# Fitting a minibinder to a TIGR03086 family protein

The site on this TIGR03086 family protein from Thermocrispum poses a mixed chemical problem. Hydrophobic side chains lie among charged groups and exposed backbone, so a binder must cover greasy surface without stranding the polar atoms beside it. The starting design is a 63-residue minibinder.

Target: MAGAPGVQSLSGGMELLERAISYTVGTFGAVTPDVLTAATPCREWSVQDLLDHLNDGMSALGEAFDDGWVHVDADLQDRCPLDVLRESARALLAIIAERRAGVPTVDIDGREIAGAVVAVTGALELAVHGWDLAQGCGAPRPLPDGLAADLLRLAPLLVTDEDRPGRFADPVPVPAASSSSDRLLAWLGREP

Starting design: MSRLEKLLKKPGSFFFYFYYRFIYDNKDKTQEEINRILREMAKYIEKVVFPGGPIYYGSFDEE

Co-folded model of the target and the binder:
């Protein structure tokens, strides 16, 4: 293993994103044709809608870190098959491995955003919707404790109490001894 | 349907919130004003993920 400057540790945002993708991919095994129309904790979305959204999110993150800009005008496939979503996840993981230090900035709709912030936003999006997918498939799968703890500490940077009306449900109370996974999901208005 | 249209269809998703917090609500701010916020967030992200280590952005020195 080279100690040269060309081999770098993952940045914090990219490391978190890699862990989130790994968790989320782990939820795909419960997806079968029978559950595609099932409701999820995202009340307006079926399991199929979540697959489509996850594929779009993984593709957008891949563009962010490979191209340096999100293709906001791209046409996307509706009714994404599961094997296409798996390939999008694999492609995104390959980009993360290649871009170990992350990128300084990403252009989204004409605004430059720090790559670490994009990575954390993506990690939170993918992990939480991976949890939603598992719930919708009837195969609940808590987030790993370390991932959930890190996301819980970072989520207030992205969501403030002033932004909740009309955007996020109010936090759900949890017992003091609740896991980090339950605390995170409840803080985001889900009922774990 | 375009990527932007899909990202904006679900109030409460993090892409929906991210877009409004950093792009739409701040369309009148200069990039320098946004960069101050983003640099502090990036520093905090590294401390959360790697709490025990020194943090160097942009270079790595061999000894």
């Amino acid at each position: 293993m080279a100690g040269a400057p060309g081999v770098q540790s993952l940045s914090g945002g990219m490391e978190l994103l890699e862990r989130a993708i790994s968790y989320t991919v782990g939820t795909f095994g419960a997806v079968t044709p029978d559950v595609l129309t099932a409701a999820t904790p995202c009340r307006e979305w079926s399991v199929q809608d979540l697959l489509d959204h996850l594929n779009d999110g993984m593709s957008a993150l891949g563009e962010a870190f490979d191209d340096g800009w999100v293709h906001v005008d791209a046409d996307l496939q509706d009714r994404c098959p599961l094997d296409v979503l798996r390939e999008s996840a694999r492609a995104l993981l390959a980009i993360i491995a290649e871009r170990r230090a992350g990128v300084p900035t990403v252009d989204i709709d004409g605004r430059e955003i720090a790559g670490a912030v994009v990575a954390v936003t993506g990690a939170l999006e993918l992990a939480v919707h991976g949890w939603d997918l598992a719930q919708g498939c009837g195969a609940p799968r808590p987030l790993p404790d370390g991932l959930a703890a890190d996301l819980l500490r970072l989520a207030p940077l992205l969501v403030t109490d002033e932004d909740r009306p009309g955007r996020f449900a109010d936090p759900v109370p949890v017992p003091a001894a609740s896991s980090s996974s339950d605390r995170l999901l409840a803080w985001l208005g889900r009922e774990p | 349907m375009s990527r932007l249209e899909k990202l904006l269809k679900k109030p409460g998703s993090f892409f929906f919130y991210f877009y409004y917090r950093f792009i739409y609500d701040n369309k009148d701010k200069t990039q320098e004003e946004i960069n101050r916020i983003l640099r502090e967030m990036a520093k905090y992200i590294e401390k959360v993920v790697f709490p025990g280590g020194p943090i160097y952005y942009g270079s790595f020195d061999e000894e």

All structures and binding effects here are model predictions, and experiments might show otherwise. Each round mutates the working design, the best binder so far, and is compared with it.

## Round 1: histidine in place of Glu46

Glu46, in the binder's third helix, hydrogen-bonds to the backbone of target Gly12. Histidine is predicted to impair binding severely and is discarded. No reliable pose emerges. Gly12 begins a target helix, where free backbone amides may suit a carboxylate better than an imidazole ring.

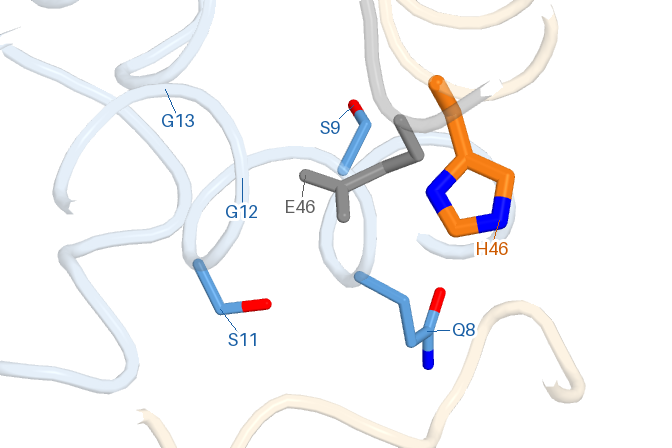
Histidine in place of Glu46 near target Ser11, Gly12 and Gly13, with the old side chain gray, the new one orange and target residues blue. Throughout, dashed lines are the polar contacts of just the one model drawn; a bond that most other predictions lack is treated as absent in the text.

## Round 2: lysine in place of Phe14, arginine in place of Gln31

Phe14, in the binder's second helix, lies against target Leu124, Glu125, Val128, Val159, Phe168 and Leu188. Binder Gln31 touches target Glu112 and hydrogen-bonds to its backbone. The modelled interaction gets much weaker, and the pair is dropped. The pose is uncertain. Burying a lysine charge could be costly, but this round cannot separate the mutations.

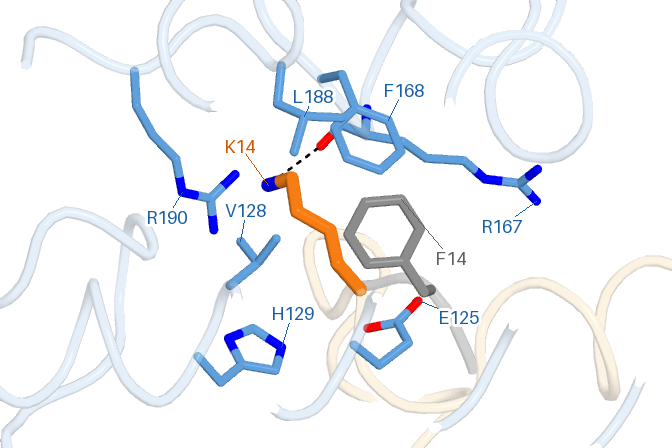
Lysine in place of Phe14, with target Val128, Phe168 and Leu188.

## Round 3: leucine in place of Tyr44

Tyr44, in the binder's third helix, covers target Leu154 and Leu157. Predicted binding is reduced, so tyrosine stays. The new contacts cannot be placed with confidence, but leucine may be too small to replace the broad aromatic face.

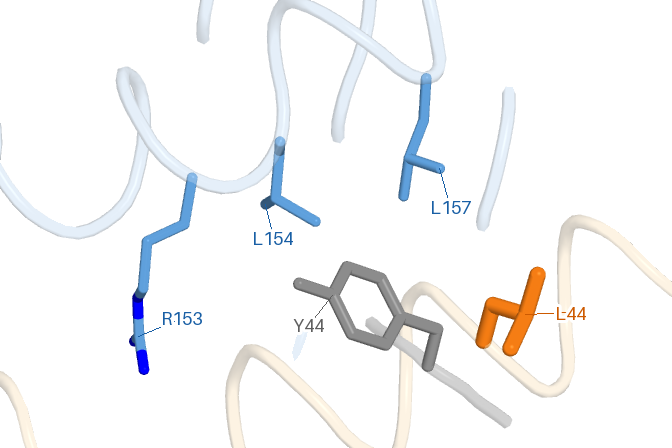
Leucine in place of Tyr44, with target Arg153, Leu154 and Leu157.

## Round 4: arginine in place of Gln31

Binder Gln31, the partner of the target's Glu112 backbone, now changes alone. Arginine is predicted to impair binding and is rejected. No dependable pose results, though a nearby glutamate is evidently not enough to favor a positive charge. The larger loss in round 2 suggests that Lys14 carries its own penalty.

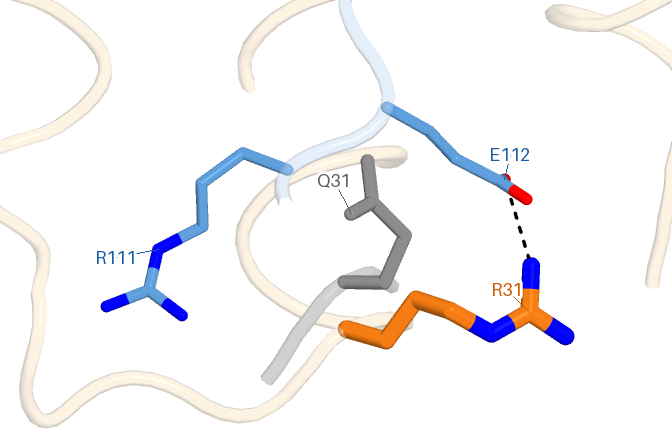
Arginine in place of Gln31, with target Arg111 and Glu112.

## Round 5: glutamine in place of Leu38

Leu38, in the binder's third helix, rests against target Ile113 and Val117. The modelled interaction gets stronger, and this becomes the working design. Gln38 keeps both contacts and adds a hydrogen bond to the backbone of target Ala114, probably satisfying a polar group that leucine could not. Elsewhere, binder Arg21 gains a salt bridge with target Asp163.

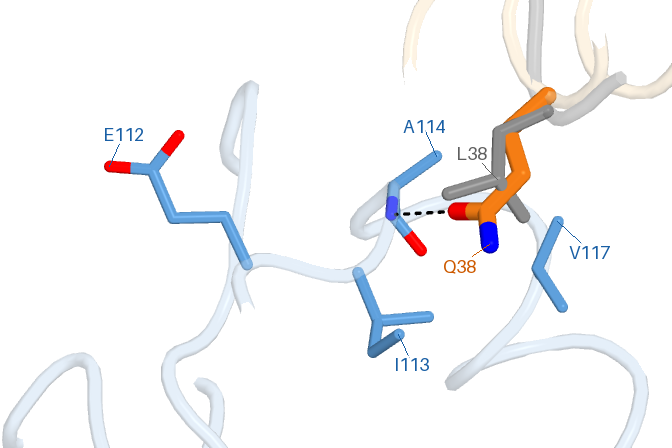
Glutamine in place of Leu38, with target Ile113, Ala114 and Val117.

## Round 6: methionine in place of Phe14, arginine in place of Ala42

Binder Phe14 fills its largely hydrophobic pocket, while Ala42 only grazes target Ala116. Predicted binding is reduced, and neither mutation is kept. Arg42 reaches target Ala114, but Met14 retains only target Glu125. The vacated pocket is a plausible cause, although arginine may contribute.

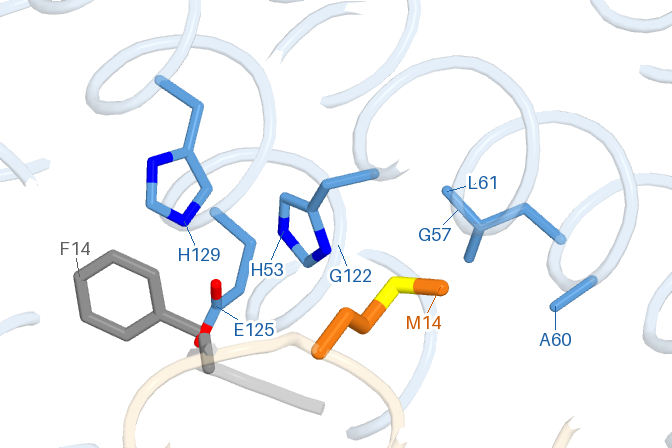
Methionine in place of Phe14, with target His53, Leu61, Glu125 and His129.

## Round 7: methionine in place of Leu7

Leu7, in the binder's first helix, touches target Asp56. The modelled interaction gets weaker, so leucine remains. Met7 finds no lasting partner, perhaps because its flexible chain settles less readily than branched leucine.

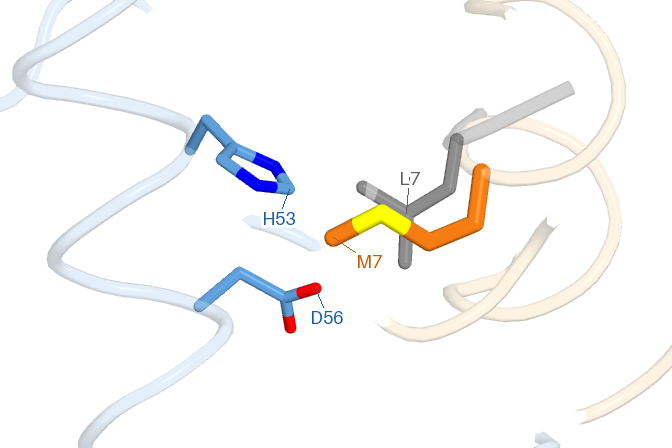
Methionine in place of Leu7, with target His53 and Asp56.

## Round 8: asparagine in place of Ile23, glutamine in place of Phe50

Binder Ile23 meets target Ile108 and Arg111, and the loop residue Phe50 lies along target Leu10, Ser11, Gly12 and Glu15. The pair is predicted to impair binding and is set aside. The pose shifts: Asn23 keeps only Arg111, and Gln50 moves to target Asp150. Lost nonpolar coverage at either position could be responsible.

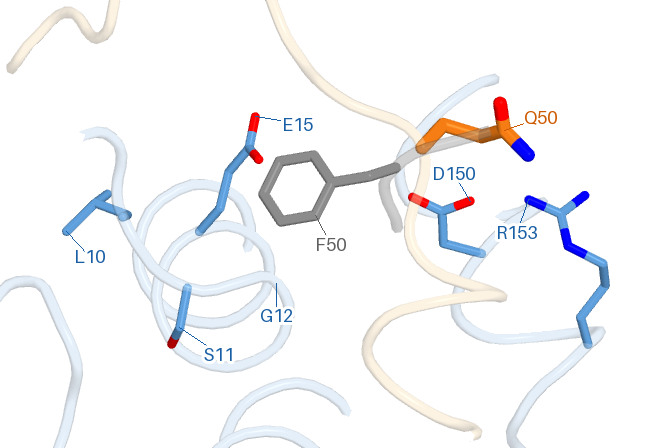
Glutamine in place of Phe50, with target Leu10, Glu15 and Asp150.

## Round 9: leucine in place of Phe14, tryptophan in place of Phe50

The binder's Phe14 occupies the pocket by target Leu124, and its Phe50 covers the stretch around target Gly12. Predicted binding is essentially unchanged, and the working design stands. Leu14 contacts target Thr121, Leu124, Glu125 and Phe168, while Trp50 holds target Ser11 and Gly12. Both remain hydrophobic, which may explain the tolerance, though opposing effects could cancel.

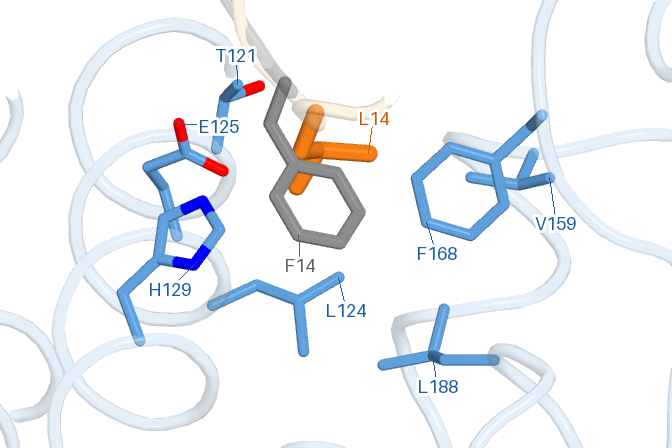
Leucine in place of Phe14, with target Thr121, Leu124 and Phe168.

## Round 10: asparagine in place of Tyr17

Tyr17, in the binder's second helix, hydrogen-bonds to target Asp163 and the Leu158 backbone, and touches target Val159, Arg167 and Phe168. Predicted binding is improved, and asparagine is carried forward. Asn17 keeps just the backbone bond and Phe168, while binder Phe14 regains a contact with Val159. The smaller residue may let the helix seat better, but the contacts do not fully explain the gain.

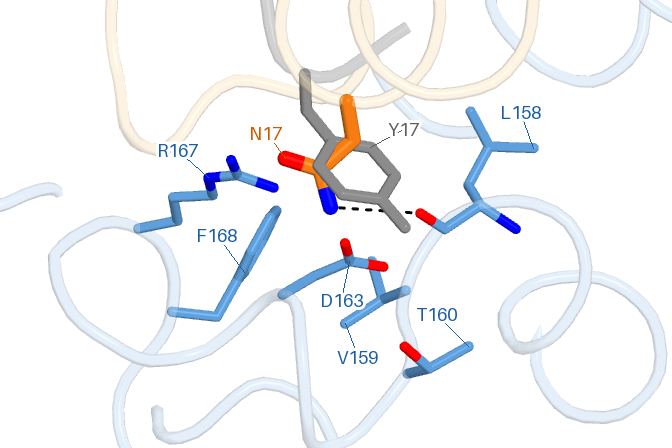
Asparagine in place of Tyr17, with target Leu158, Asp163 and Phe168.

## Round 11: lysine in place of Arg3, isoleucine in place of Ala42

Binder Arg3 forms a salt bridge with target Asp56 and contacts target Val72 and Ala74; binder Ala42 skims target Ala116. Predicted binding stays about level, and the pair is not adopted. Lys3 moves to target Ser59, Ala60 and Glu63, while Ile42 remains peripheral. New contacts may offset the lost salt bridge.

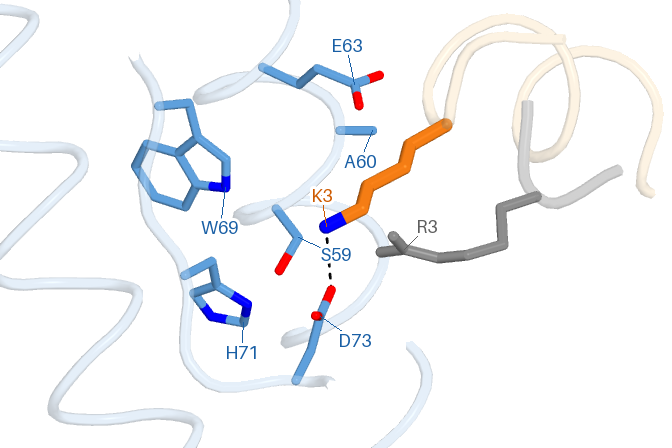
Lysine in place of Arg3 near target Ser59, Ala60 and Glu63, with the old binder laid onto the new pose.

## Round 12: leucine in place of Tyr19

Tyr19, in the binder's second helix, hydrogen-bonds to target Asp109. The modelled interaction is about as strong as before, so tyrosine is retained. Leu19 turns to target Ile108 and Ile113, apparently trading a polar bond for comparable hydrophobic contact.

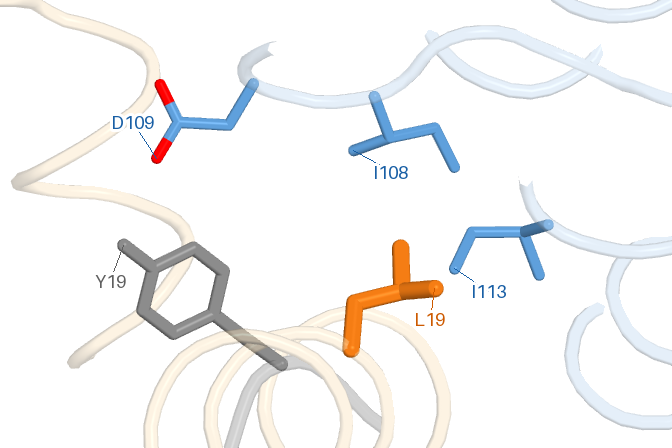
Leucine in place of Tyr19, with target Ile108, Asp109 and Ile113.

## Round 13: aspartate in place of Glu46

Binder Glu46 still bonds to the backbone of target Gly12. Predicted binding is effectively unchanged, and glutamate stays. Asp46 makes the same hydrogen bond. Together with the histidine result, this suggests that the carboxylate matters more than chain length.

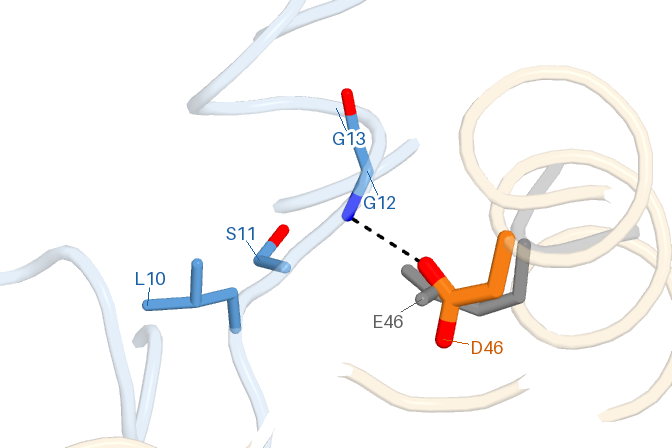
Aspartate in place of Glu46, with target Ser11, Gly12 and Gly13.

## Round 14: aspartate in place of Ile55

The binder's loop residue Ile55 touches target Leu10 and pairs with it backbone to backbone. Aspartate is predicted to make little difference and is not kept. Asp55 has no persistent target contact, so this attachment seems to contribute little.

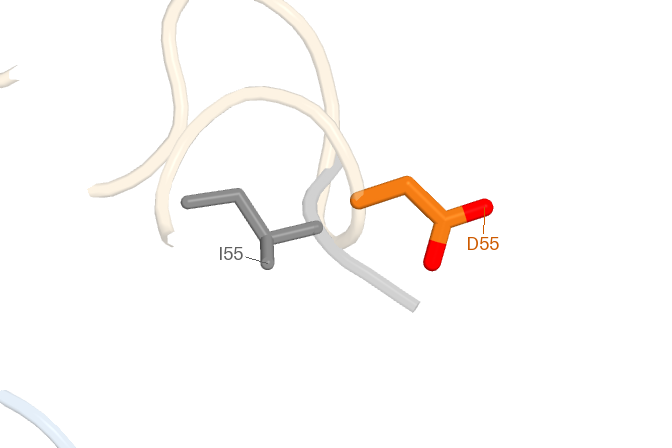
Aspartate in place of Ile55, with the old binder laid onto the new pose and no target residue close enough to draw.

## Round 15: lysine in place of Arg21, isoleucine in place of Val49

Binder Arg21 bonds to the backbone of target Leu157, touches target Leu158 and pairs with target Asp163. Binder Val49 meets target Gly12 and Glu15. The mutations are predicted to improve binding, and both are kept. Lys21 preserves the salt bridge and the Leu158 contact, while Ile49 keeps Gly12 and reaches target Leu16 and Leu154. Better hydrophobic filling is plausible, but neither mutation is tested alone.

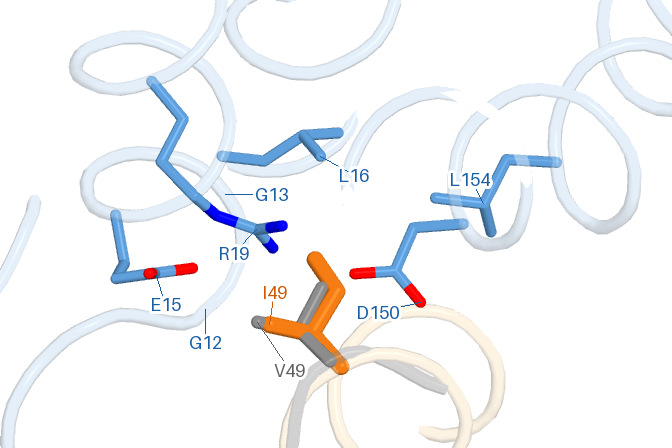
Isoleucine in place of Val49, with target Gly12, Leu16 and Leu154.

## The resulting design

The best design overall carries Asn17, Lys21, Gln38 and Ile49. Its predicted binding is greatly improved over the start, and its interface is modelled with confidence.

Final design: MSRLEKLLKKPGSFFFNFYYKFIYDNKDKTQEEINRIQREMAKYIEKVIFPGGPIYYGSFDEE

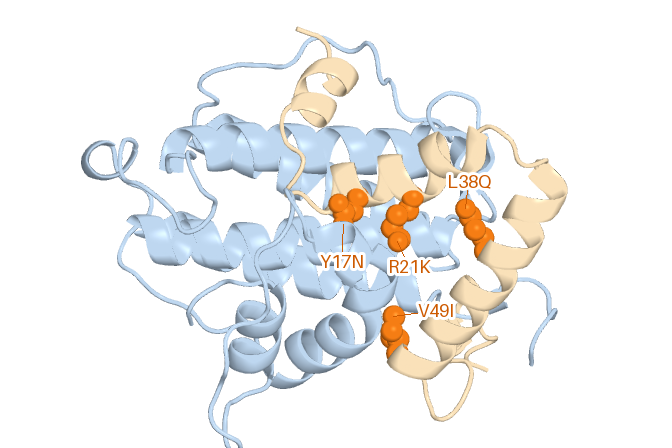
The whole final complex, with the target pale blue, the binder pale orange and side chains that differ from the start as orange spheres.

## What this target wants

The predictions favor a hydrophobic core on the binder's second and third helices. Binder Phe14 fills the pocket by target Leu124 and Phe168, and Tyr44 covers target Leu154 and Leu157. Binder Phe15, Phe18, Met41 and Ile45 extend this surface, though they remain untested. Nonpolar residues at binder positions 23, 49 and 50 also appear suitable, on the evidence of paired mutations.

Around that core, the predictions favor polar side chains that meet the target's backbone: asparagine at binder position 17, glutamine at 31 and 38, and a carboxylate at 46. A positive charge at 21 complements target Asp163, while positions 19 and 55 allow some freedom.

In the binder, the predictions disfavor histidine at 46, arginine at 31, leucine at 44, methionine at 7 and probably lysine at 14. Methionine at 14 with arginine at 42, and polar replacements at 23 and 50 together, are also best avoided.